The binder covered a surface in the C-terminal part of an SGNH hydrolase-type esterase domain-containing protein from Fibrella, where an exposed strand ran alongside helices and loops. The binder was a nanobody (VHH) of 126 residues. Every structure and outcome here was computed, and no binding measurements were involved.

Target sequence: MKNFLIAVAFLLGTATASLAQKADFEPEIAAFEAQPAPAANSIVFVGSSSIRVWNGLTEAFPGKTVVQRGFGGSEMNDAIKYIGRIIAHDRPKQILLYEGDNDIGQSNASARDVYARFTTFFALARKMAPSATITFISIKPSVARKQFLATQAEANRLIKTYLSGQKNASYIDVYTPMLDAGGQPRAELFQADGLHMNAQGYDLWKQIIGPALK

Starting nanobody: QVQLVESGGGLVQPGGSLRLSCAASGSISSSLRMGWYRQAPGKQRELVAHILIDGRTKYADSVKGRFTISRDNAKNTVYLQMNSLKPEDTAVYYCNEDPPAVVIFDGGGDEPVPSWGQGTQVTVSS

Backbone model:
């Protein structure tokens, strides 16, 4: 009886500690909601640090009303949690999602886990914004996460196949052009940490993403 | 998908030059890879050259130093400059586009496939 009670206490303590260590994105979302609502029919970029730290994103596409909704360290489930509030505030004609990189690289999620989470995101975003284009930006390869190349590619493939059956959806492949001829991440696109892109990496993303914007 | 039309083929003497053009019906600025392939009678189609979205190129060993691939995204055109032509370069030359980086879906379930042109004949003979 004493060993069983100790085991239960450990499980409860582990669960509590895990919840207490989860990133709290409420301050970032509340800050988005505190901004003036953008013009209707905006183009909203939702995602993790690659979106959050994209310097000049809102000016990168002349003639487009682009809204930056990145919150660093987020995973697909965080985008699921907050997409309804983002849509309600920003009222987009297009939603571009960049997530899944941290699911794989930080939390060791499988490609099927990322896929399942994406389909949940898509269904919710479609319900909340029936007329918006929903666009997935593929998970990028990176030097810091090169051990995950196969998992990233498989997640991207599954998501692309899912989107091929959906109306008013699109897919942007940033994965392939960020590999060198040997199939390794192009180091010149990244900062010293090998994870976050430098200006050259974002110039490549701008070139690829521009034709996809409504 | 974009349609591709090759031009610039013809009859040329050994040592001569030709410039092939591949005109696309739409934008190629987001195309991950544009390529030239060739097929001689009785042989399989082989890669001649490709050019990636970032401008990096690759050439078959048999054409290195003699052929140059380039792309002009503003004109939606890919070129193959062929110098020092040899009889063994005689083939039908095909332009190819890998699927573009951006894919738009309408619910039909179809994924884009690579686009191929109809080909242009290059004949090198004395």
């Amino acid at each position: 009886m004493k060993n069983f009670l100790i085991a239960v206490a450990f499980l409860l303590g582990t669960a509590t500690a895990s919840l207490a260590q989860k990133a709290d994105f409420e301050p970032e979302i509340a800050a988005f909601e505190a901004q003036p609502a953008p013009a209707a029919n905006s183009i909203v970029f939702v995602g993790s640090s690659s979106i959050r730290v994209w310097n000049g994103l809102t000016e990168a596409f002349p003639g487009k009303t682009v809204v930056q909704r990145g919150f660093g360290g987020s995973e697909m489930n965080d985008a699921i949690k907050y997409i309804g509030r983002i849509i309600a505030h920003d009222r987009p004609k297009q939603i571009l999602l960049y997530e899944g990189d941290n699911d794989i690289g930080q939390s060791n999620a499988s490609a099927r886990d990322v896929y399942a989470r994406f389909t949940t995101f898509f269904a919710l975003a479609r319900k909340m914004a029936p007329s918006a284009t929903i666009t997935f930006i593929s998970i990028k390869p990176s030097v810091a996460r090169k051990q995950f190349l196969a998992t990233q590619a498989e997640a991207n493939r599954l998501i692309k196949t899912y989107l091929s059956g959906q109306k008013n959806a699109s897919y942007i492949d940033v994965y392939t052009p960020m590999l060198d001829a040997g199939g390794q991440p192009r180091a010149e696109l990244f900062q010293a940490d090998g994870l976050h892109m430098n200006a050259q990496g974002y110039d490549l993303w701008k070139q690829i993403i521009g034709p996809a914007l409504k | 998908q974009v349609q591709l039309v090759e031009s610039g083929g013809g009859l040329v003497q050994p040592g001569g030059s030709l410039r092939l053009s591949c005109a696309a019906s739409g934008s190629i600025s987001s195309s991950l890879r544009m390529g030239w392939y060739r097929q001689a009678p009785g042989k399989q189609r082989e890669l001649v050259a490709h050019i990636l979205i970032d401008g990096r190129t690759k050439y078959a060993d048999s054409v290195k130093g003699r052929f140059t691939i380039s792309r002009d995204n503003a004109k939606n055109t890919v070129y193959l400059q062929m110098n020092s032509l040899k009889p063994e370069d005689t083939a039908v030359y095909y332009c190819n586009e890998d699927p573009p980086a951006v894919v738009i879906f309408d619910g039909g379930g179809d994924e884009p496939v690579p686009s191929w042109g109809q080909g242009t004949q290059v004949t090198v003979s004395s």

Residues are numbered sequentially along each chain, without an antibody numbering scheme. At the start, the nanobody's CDR3 paired backbone to backbone with the target between S164 and D173. CDR2 lay by target L179, R186 and Q207, while CDR1 touched D173, T176, P177 and P211. Each mutant was made from, and compared with, the incumbent, meaning the best design up to that point.

## F105I and G108I

Replacing CDR3 residues F105 and G108 with isoleucine gave a predicted loss, and the starting design stayed. F105 had rested against target L163, S164 and A169, with its backbone hydrogen-bonded to N168 and A169, whereas G108 only grazed S164. The mutant could not be placed reliably. Losing the ring or stiffening a glycine-rich turn could each have been responsible.

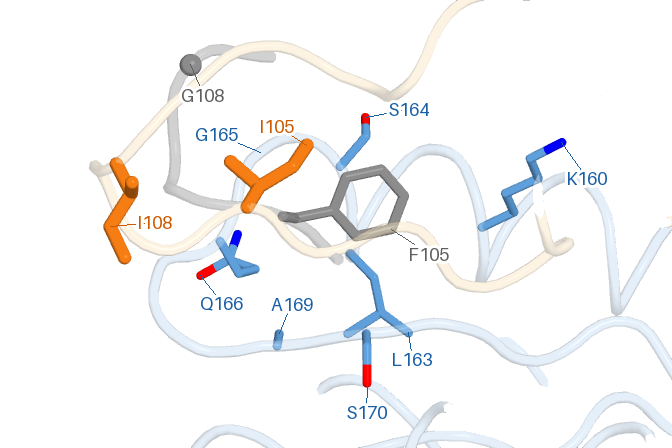
F105I and G108I near target L163, S164 and A169, with old side chains in gray, new ones in orange and target residues in blue. In every panel, a dashed line is a polar contact in that particular model; some don't hold up in repeat predictions, and the text doesn't count them.

## R56Y and A101P

With R56Y in CDR2 and A101P in CDR3, the mutant ranked far higher and became the incumbent. R56 had hydrogen-bonded to the backbone of target L179, but also brought its positive charge close to target R186. Tyrosine gave up that bond, removed the likely repulsion and lay against D180 and R186. P101 kept alanine's backbone bond to target D173 and added packing against D173 and I208, perhaps also steadying the loop.

Nearby, binder L52, D54 and K58 gained contact with target P177, L204 and A181, respectively. D54 stopped packing against R186 but kept their salt bridge. The credit could not be divided between the replacements.

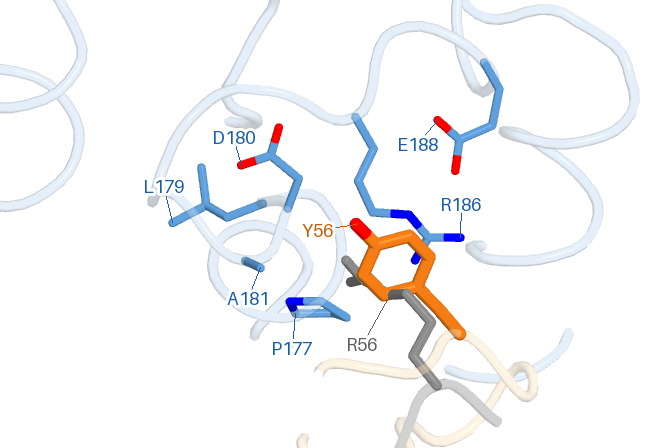
R56Y beside target L179, D180 and R186.

## F105W

The CDR3 replacement F105W ranked lower and was dropped. Tryptophan preserved the backbone bonds and the contacts with target L163 and S164, and reached K160, S170 and Y171, but no longer packed against A169. Binder I104 gained contact with S170, while L32 lost T176. The larger ring may have fitted less comfortably despite touching more of the target.

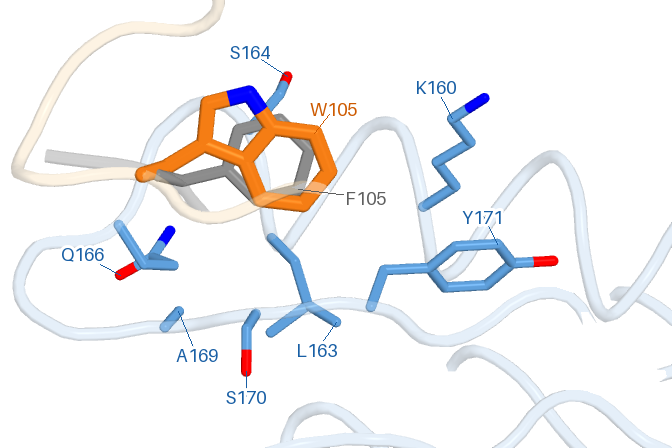
F105W among target K160, L163, S164, A169, S170 and Y171.

## I104V

Shortening I104 to valine in CDR3 left the ranking essentially unchanged, so isoleucine was retained. Either side chain merely brushed target A169 and S170. Neighbouring side chains in an extended strand point in opposite directions, which may explain why this one had little to do with the target.

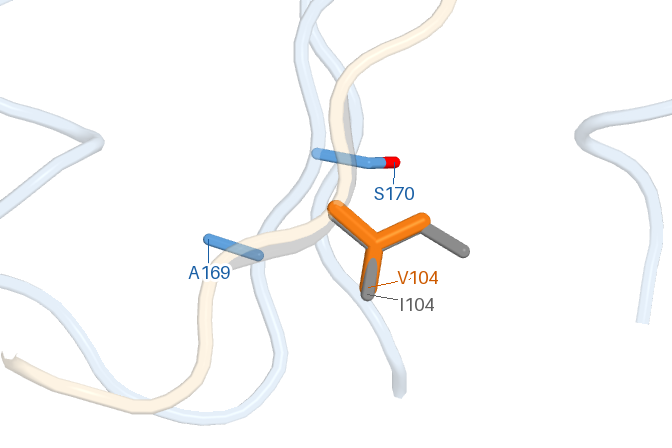
I104V next to target A169 and S170.

## F105Y

F105Y brought a predicted gain and was carried forward. Like phenylalanine, tyrosine sat against target L163, S164 and A169 and kept the backbone bonds to N168 and A169. Its hydroxyl may have suited a partly exposed site, but the unchanged contacts did not explain the gain.

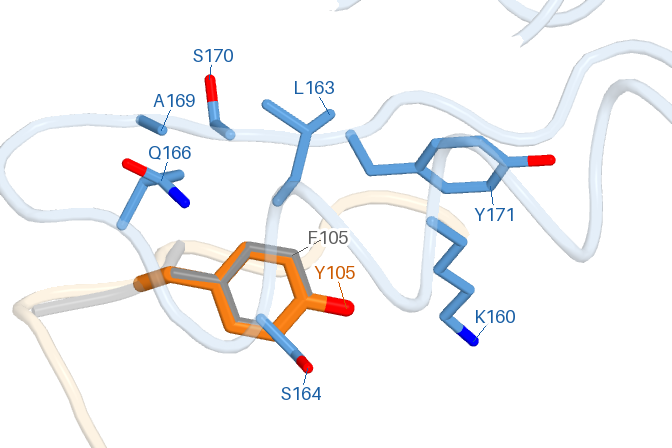
F105Y against target L163, S164 and A169.

## V103L and Y105L

Leucines at CDR3 positions 103 and 105 produced a large predicted loss, and neither was kept. V103 had paired through its backbone with target Y171, and Y105 had covered the patch around L163. No dependable pose emerged. Leucine favors strands less than valine does and lacks tyrosine's flat face, so either replacement could have weakened the modelled pairing.

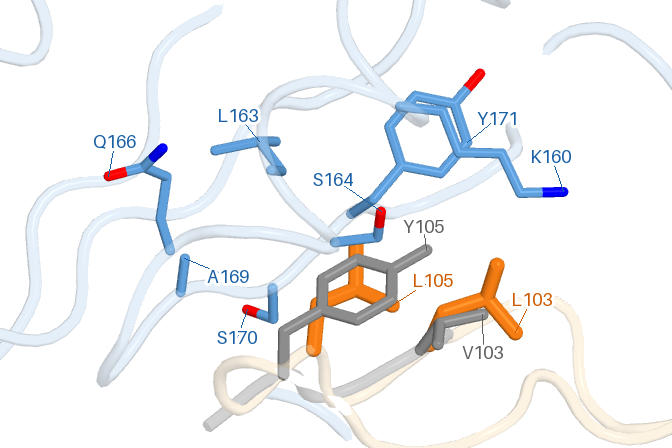
V103L and Y105L near target L163, S164, A169 and Y171.

## Y105E and G107K

The CDR3 mutant carrying Y105E and G107K ranked far below the incumbent and was discarded. Its position on the target was uncertain. Glutamate put a charge where a ring had met target L163 and A169. Lysine replaced a glycine whose backbone had bonded to Q166, possibly in a conformation that other residues adopt less easily.

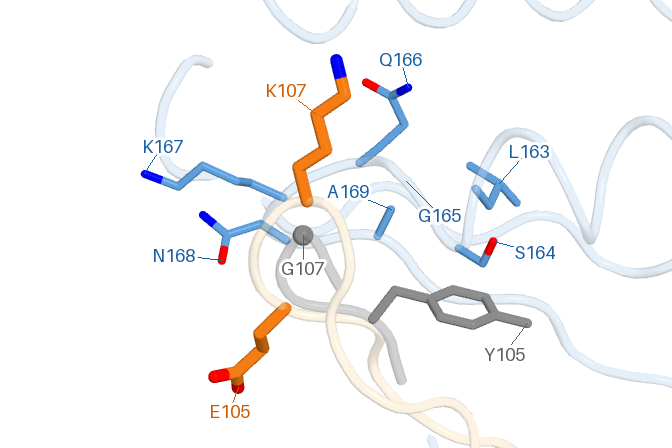
Y105E and G107K near target L163, S164, Q166 and A169.

## Y56G and D106N

Combining Y56G in CDR2 with D106N in CDR3 led to a predicted loss, leaving the incumbent in place. Glycine made no lasting contact where tyrosine had lain against target D180 and R186, and binder L52 lost its contact with P177. D106 had only skimmed Q166, K167 and N168, whereas N106 hydrogen-bonded to the N168 backbone. Binder G108 also gained a backbone bond to S164. These additions apparently failed to offset the missing CDR2 packing.

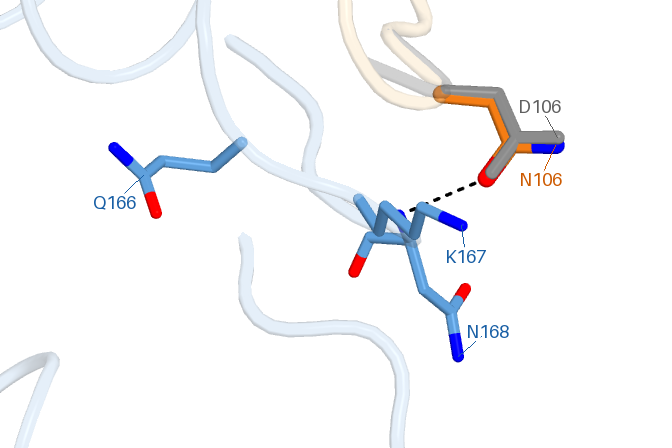
D106N beside target Q166, K167 and N168.

## Y105K

On its own, the CDR3 replacement Y105K ranked far lower and was rejected. Tyrosine's hold on target L163, S164 and A169 gave way to a complex that could not be modelled with confidence. A flexible, charged chain was probably a poor substitute for a ring, particularly with target K160 nearby.

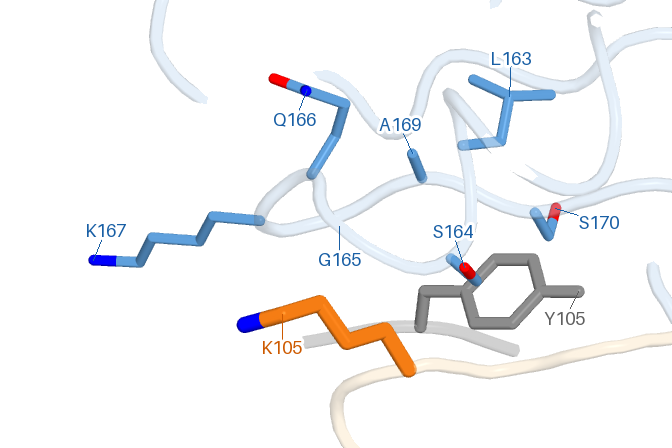
Y105K near target L163, S164 and A169.

## E111L

A large predicted loss followed E111L in CDR3, so glutamate stayed. E111 had formed a salt bridge with target K160, while leucine only leaned against S164. The charge pair probably helped fasten this end of the loop to the target's helix, and a nonpolar contact did not make up for it.

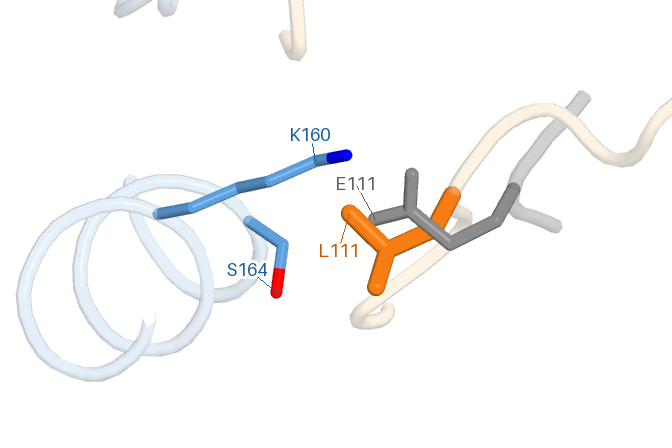
E111L with target K160 and S164.

## D54Y and G107L

D54Y in CDR2, together with G107L in CDR3, ranked far lower and went no further. D54 had made a salt bridge to target R186 and touched L204, and G107 had bonded to the Q166 backbone. The mutant had no trustworthy pose. Removing the charge pair and adding bulk in the turn were both plausible causes.

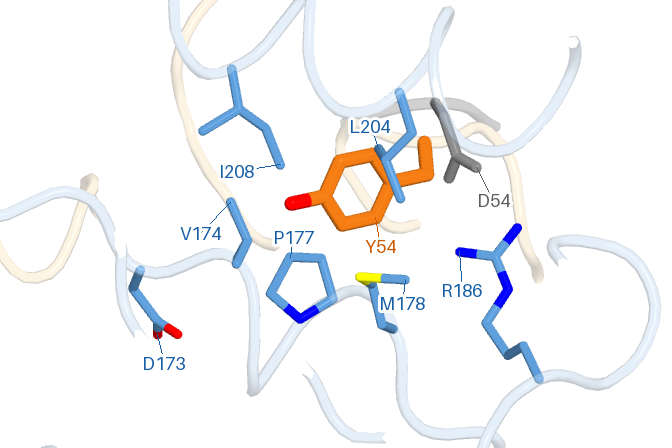
D54Y near target P177, R186, L204 and I208, with the mutant laid onto the earlier design's pose.

## Y56Q and D106E

The pairing of Y56Q in CDR2 and D106E in CDR3 ranked below the incumbent and was set aside. Glutamine traded tyrosine's packing against target D180 and R186 for hydrogen bonds to R186 and E188, and binder L52 again lost P177. E106, like aspartate, hardly engaged Q166, K167 or N168. This suggested that a ring served position 56 better than exposed hydrogen bonds, although the replacement was not tested alone.

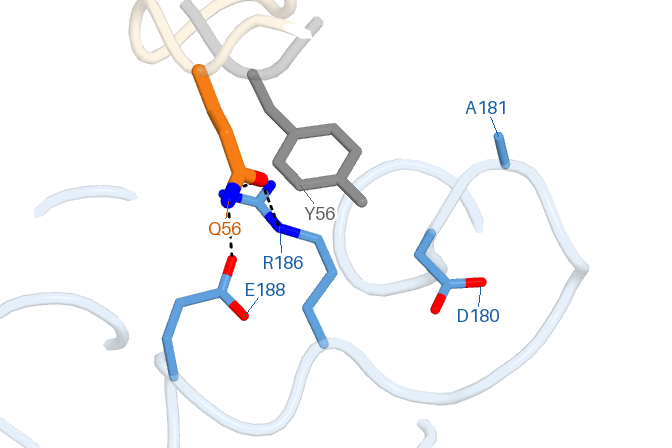
Y56Q among target D180, A181, R186 and E188.

## S29I and Y105L

Introducing S29I in CDR1 and Y105L in CDR3 caused a large predicted loss, and the incumbent stood. S29 had made only glancing contact with target Q207, whereas Y105 was seated against L163, S164 and A169. No reliable pose was found. The missing ring was the likelier cause, though isoleucine could have contributed.

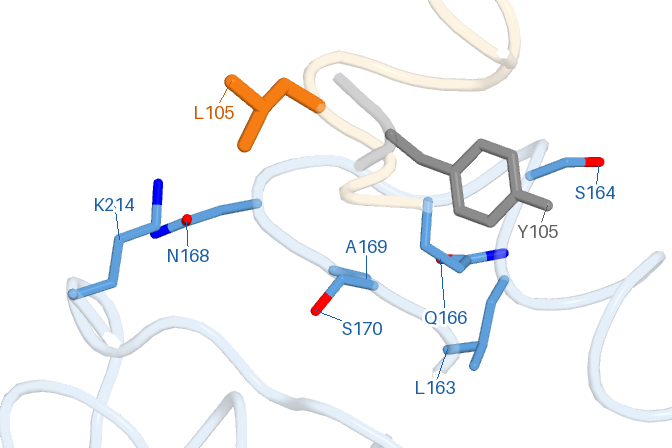
Y105L near target L163, S164 and A169.

## L52Q

The CDR2 mutant L52Q ranked higher and took over as the incumbent. Leucine had simply rested on target P177. Glutamine kept that contact and added a hydrogen bond to the P177 backbone, presumably satisfying an exposed carbonyl that leucine could not. The predicted gain came even though binder I53 lost its backbone bond to Q207 and its packing against I208.

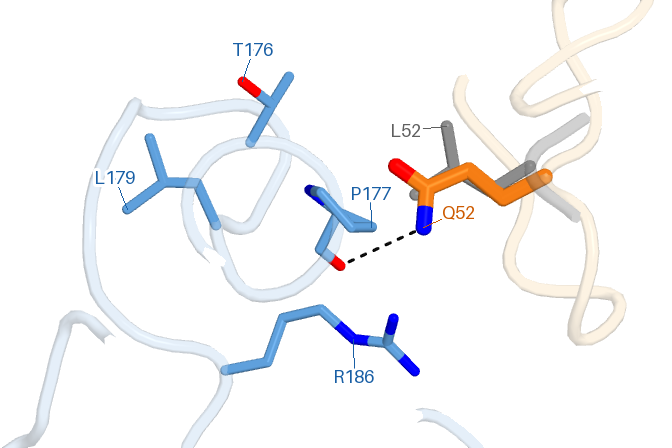
L52Q beside target T176, P177 and L179.

## Y105L

Tested alone in CDR3, Y105L ranked far lower and was not adopted. Leucine still touched target L163 and S164 and kept the backbone bond to A169, but lost the packing against A169 and the bond to N168. Hydrophobicity alone thus seemed insufficient, and the ring may have helped hold the backbone in place. This replacement might also have accounted for the earlier losses that included it.

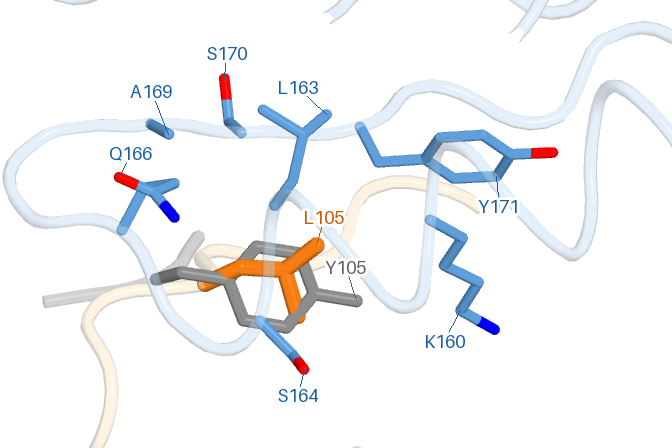
Y105L against target L163, S164 and A169.

## L32F and Y105F

With L32F in CDR1 and Y105F in CDR3, the mutant ranked about level with the incumbent, which was kept. F32 touched target T176 as well as P177, leucine's partner, while binder Q52 lost its packing against P177. F105 reproduced tyrosine's contacts. Since tyrosine had earlier outranked phenylalanine there, the replacements may have offset each other.

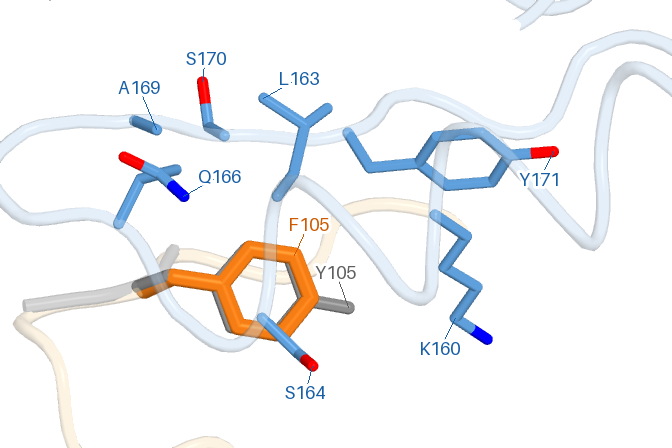
Y105F against target L163, S164 and A169.

## S30N and K58N

S30N in CDR1 and K58N in CDR2 together gave a predicted gain, and both were kept. N30 lay against target P211 as serine had, and N58 against A181 as lysine had. Binder I53 regained its backbone bond to Q207. That bond, or the removal of a positive charge from a loop facing R186, may have helped, but neither replacement was isolated.

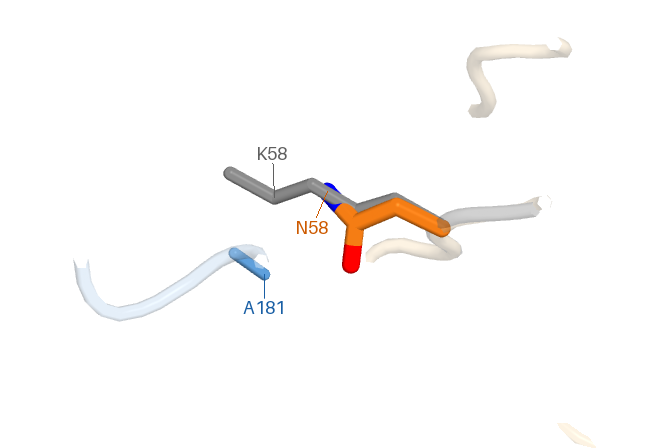
K58N beside target A181.

That mutant was the best design overall. It carried S30N, L52Q, R56Y, K58N, A101P and F105Y, ranked far higher than the start, and had a confidently predicted interface.

Final nanobody: QVQLVESGGGLVQPGGSLRLSCAASGSISNSLRMGWYRQAPGKQRELVAHIQIDGYTNYADSVKGRFTISRDNAKNTVYLQMNSLKPEDTAVYYCNEDPPPVVIYDGGGDEPVPSWGQGTQVTVSS

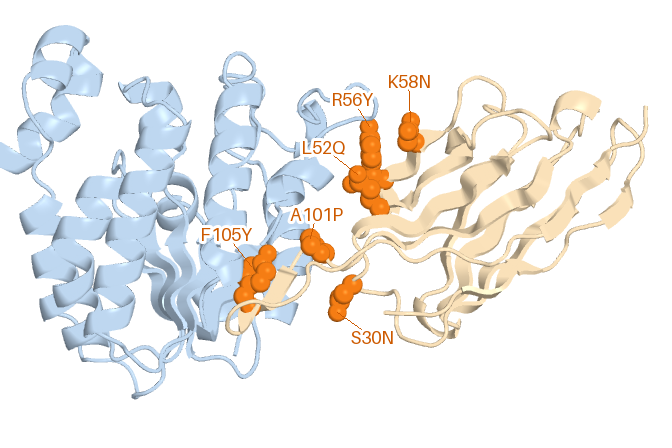
The whole final complex, with the target in pale blue, the binder in pale orange and side chains that differ from the start as orange spheres.

The predictions favored a CDR3 that paired with the target's backbone, using binder P101, V103, Y105, G107 and G108, with V102 against target I172 and A212. Position 105 was best served by tyrosine or, failing that, phenylalanine over target L163, S164 and A169. An acidic side chain at binder 111 was favored opposite target K160.

In CDR2, the predictions favored glutamine at 52 for the backbone of target P177. The best design also had aspartate at 54 and tyrosine at 56 against target R186, and asparagines at binder 30 and 58, though these were only varied in combination.

The choices to avoid, by the same predictions, were tryptophan, leucine or lysine at binder 105 and loss of the charge pair with target K160. Large side chains at binder 107 or 108 and removal of the ring at 56 were also suspect, on the weaker evidence of paired replacements.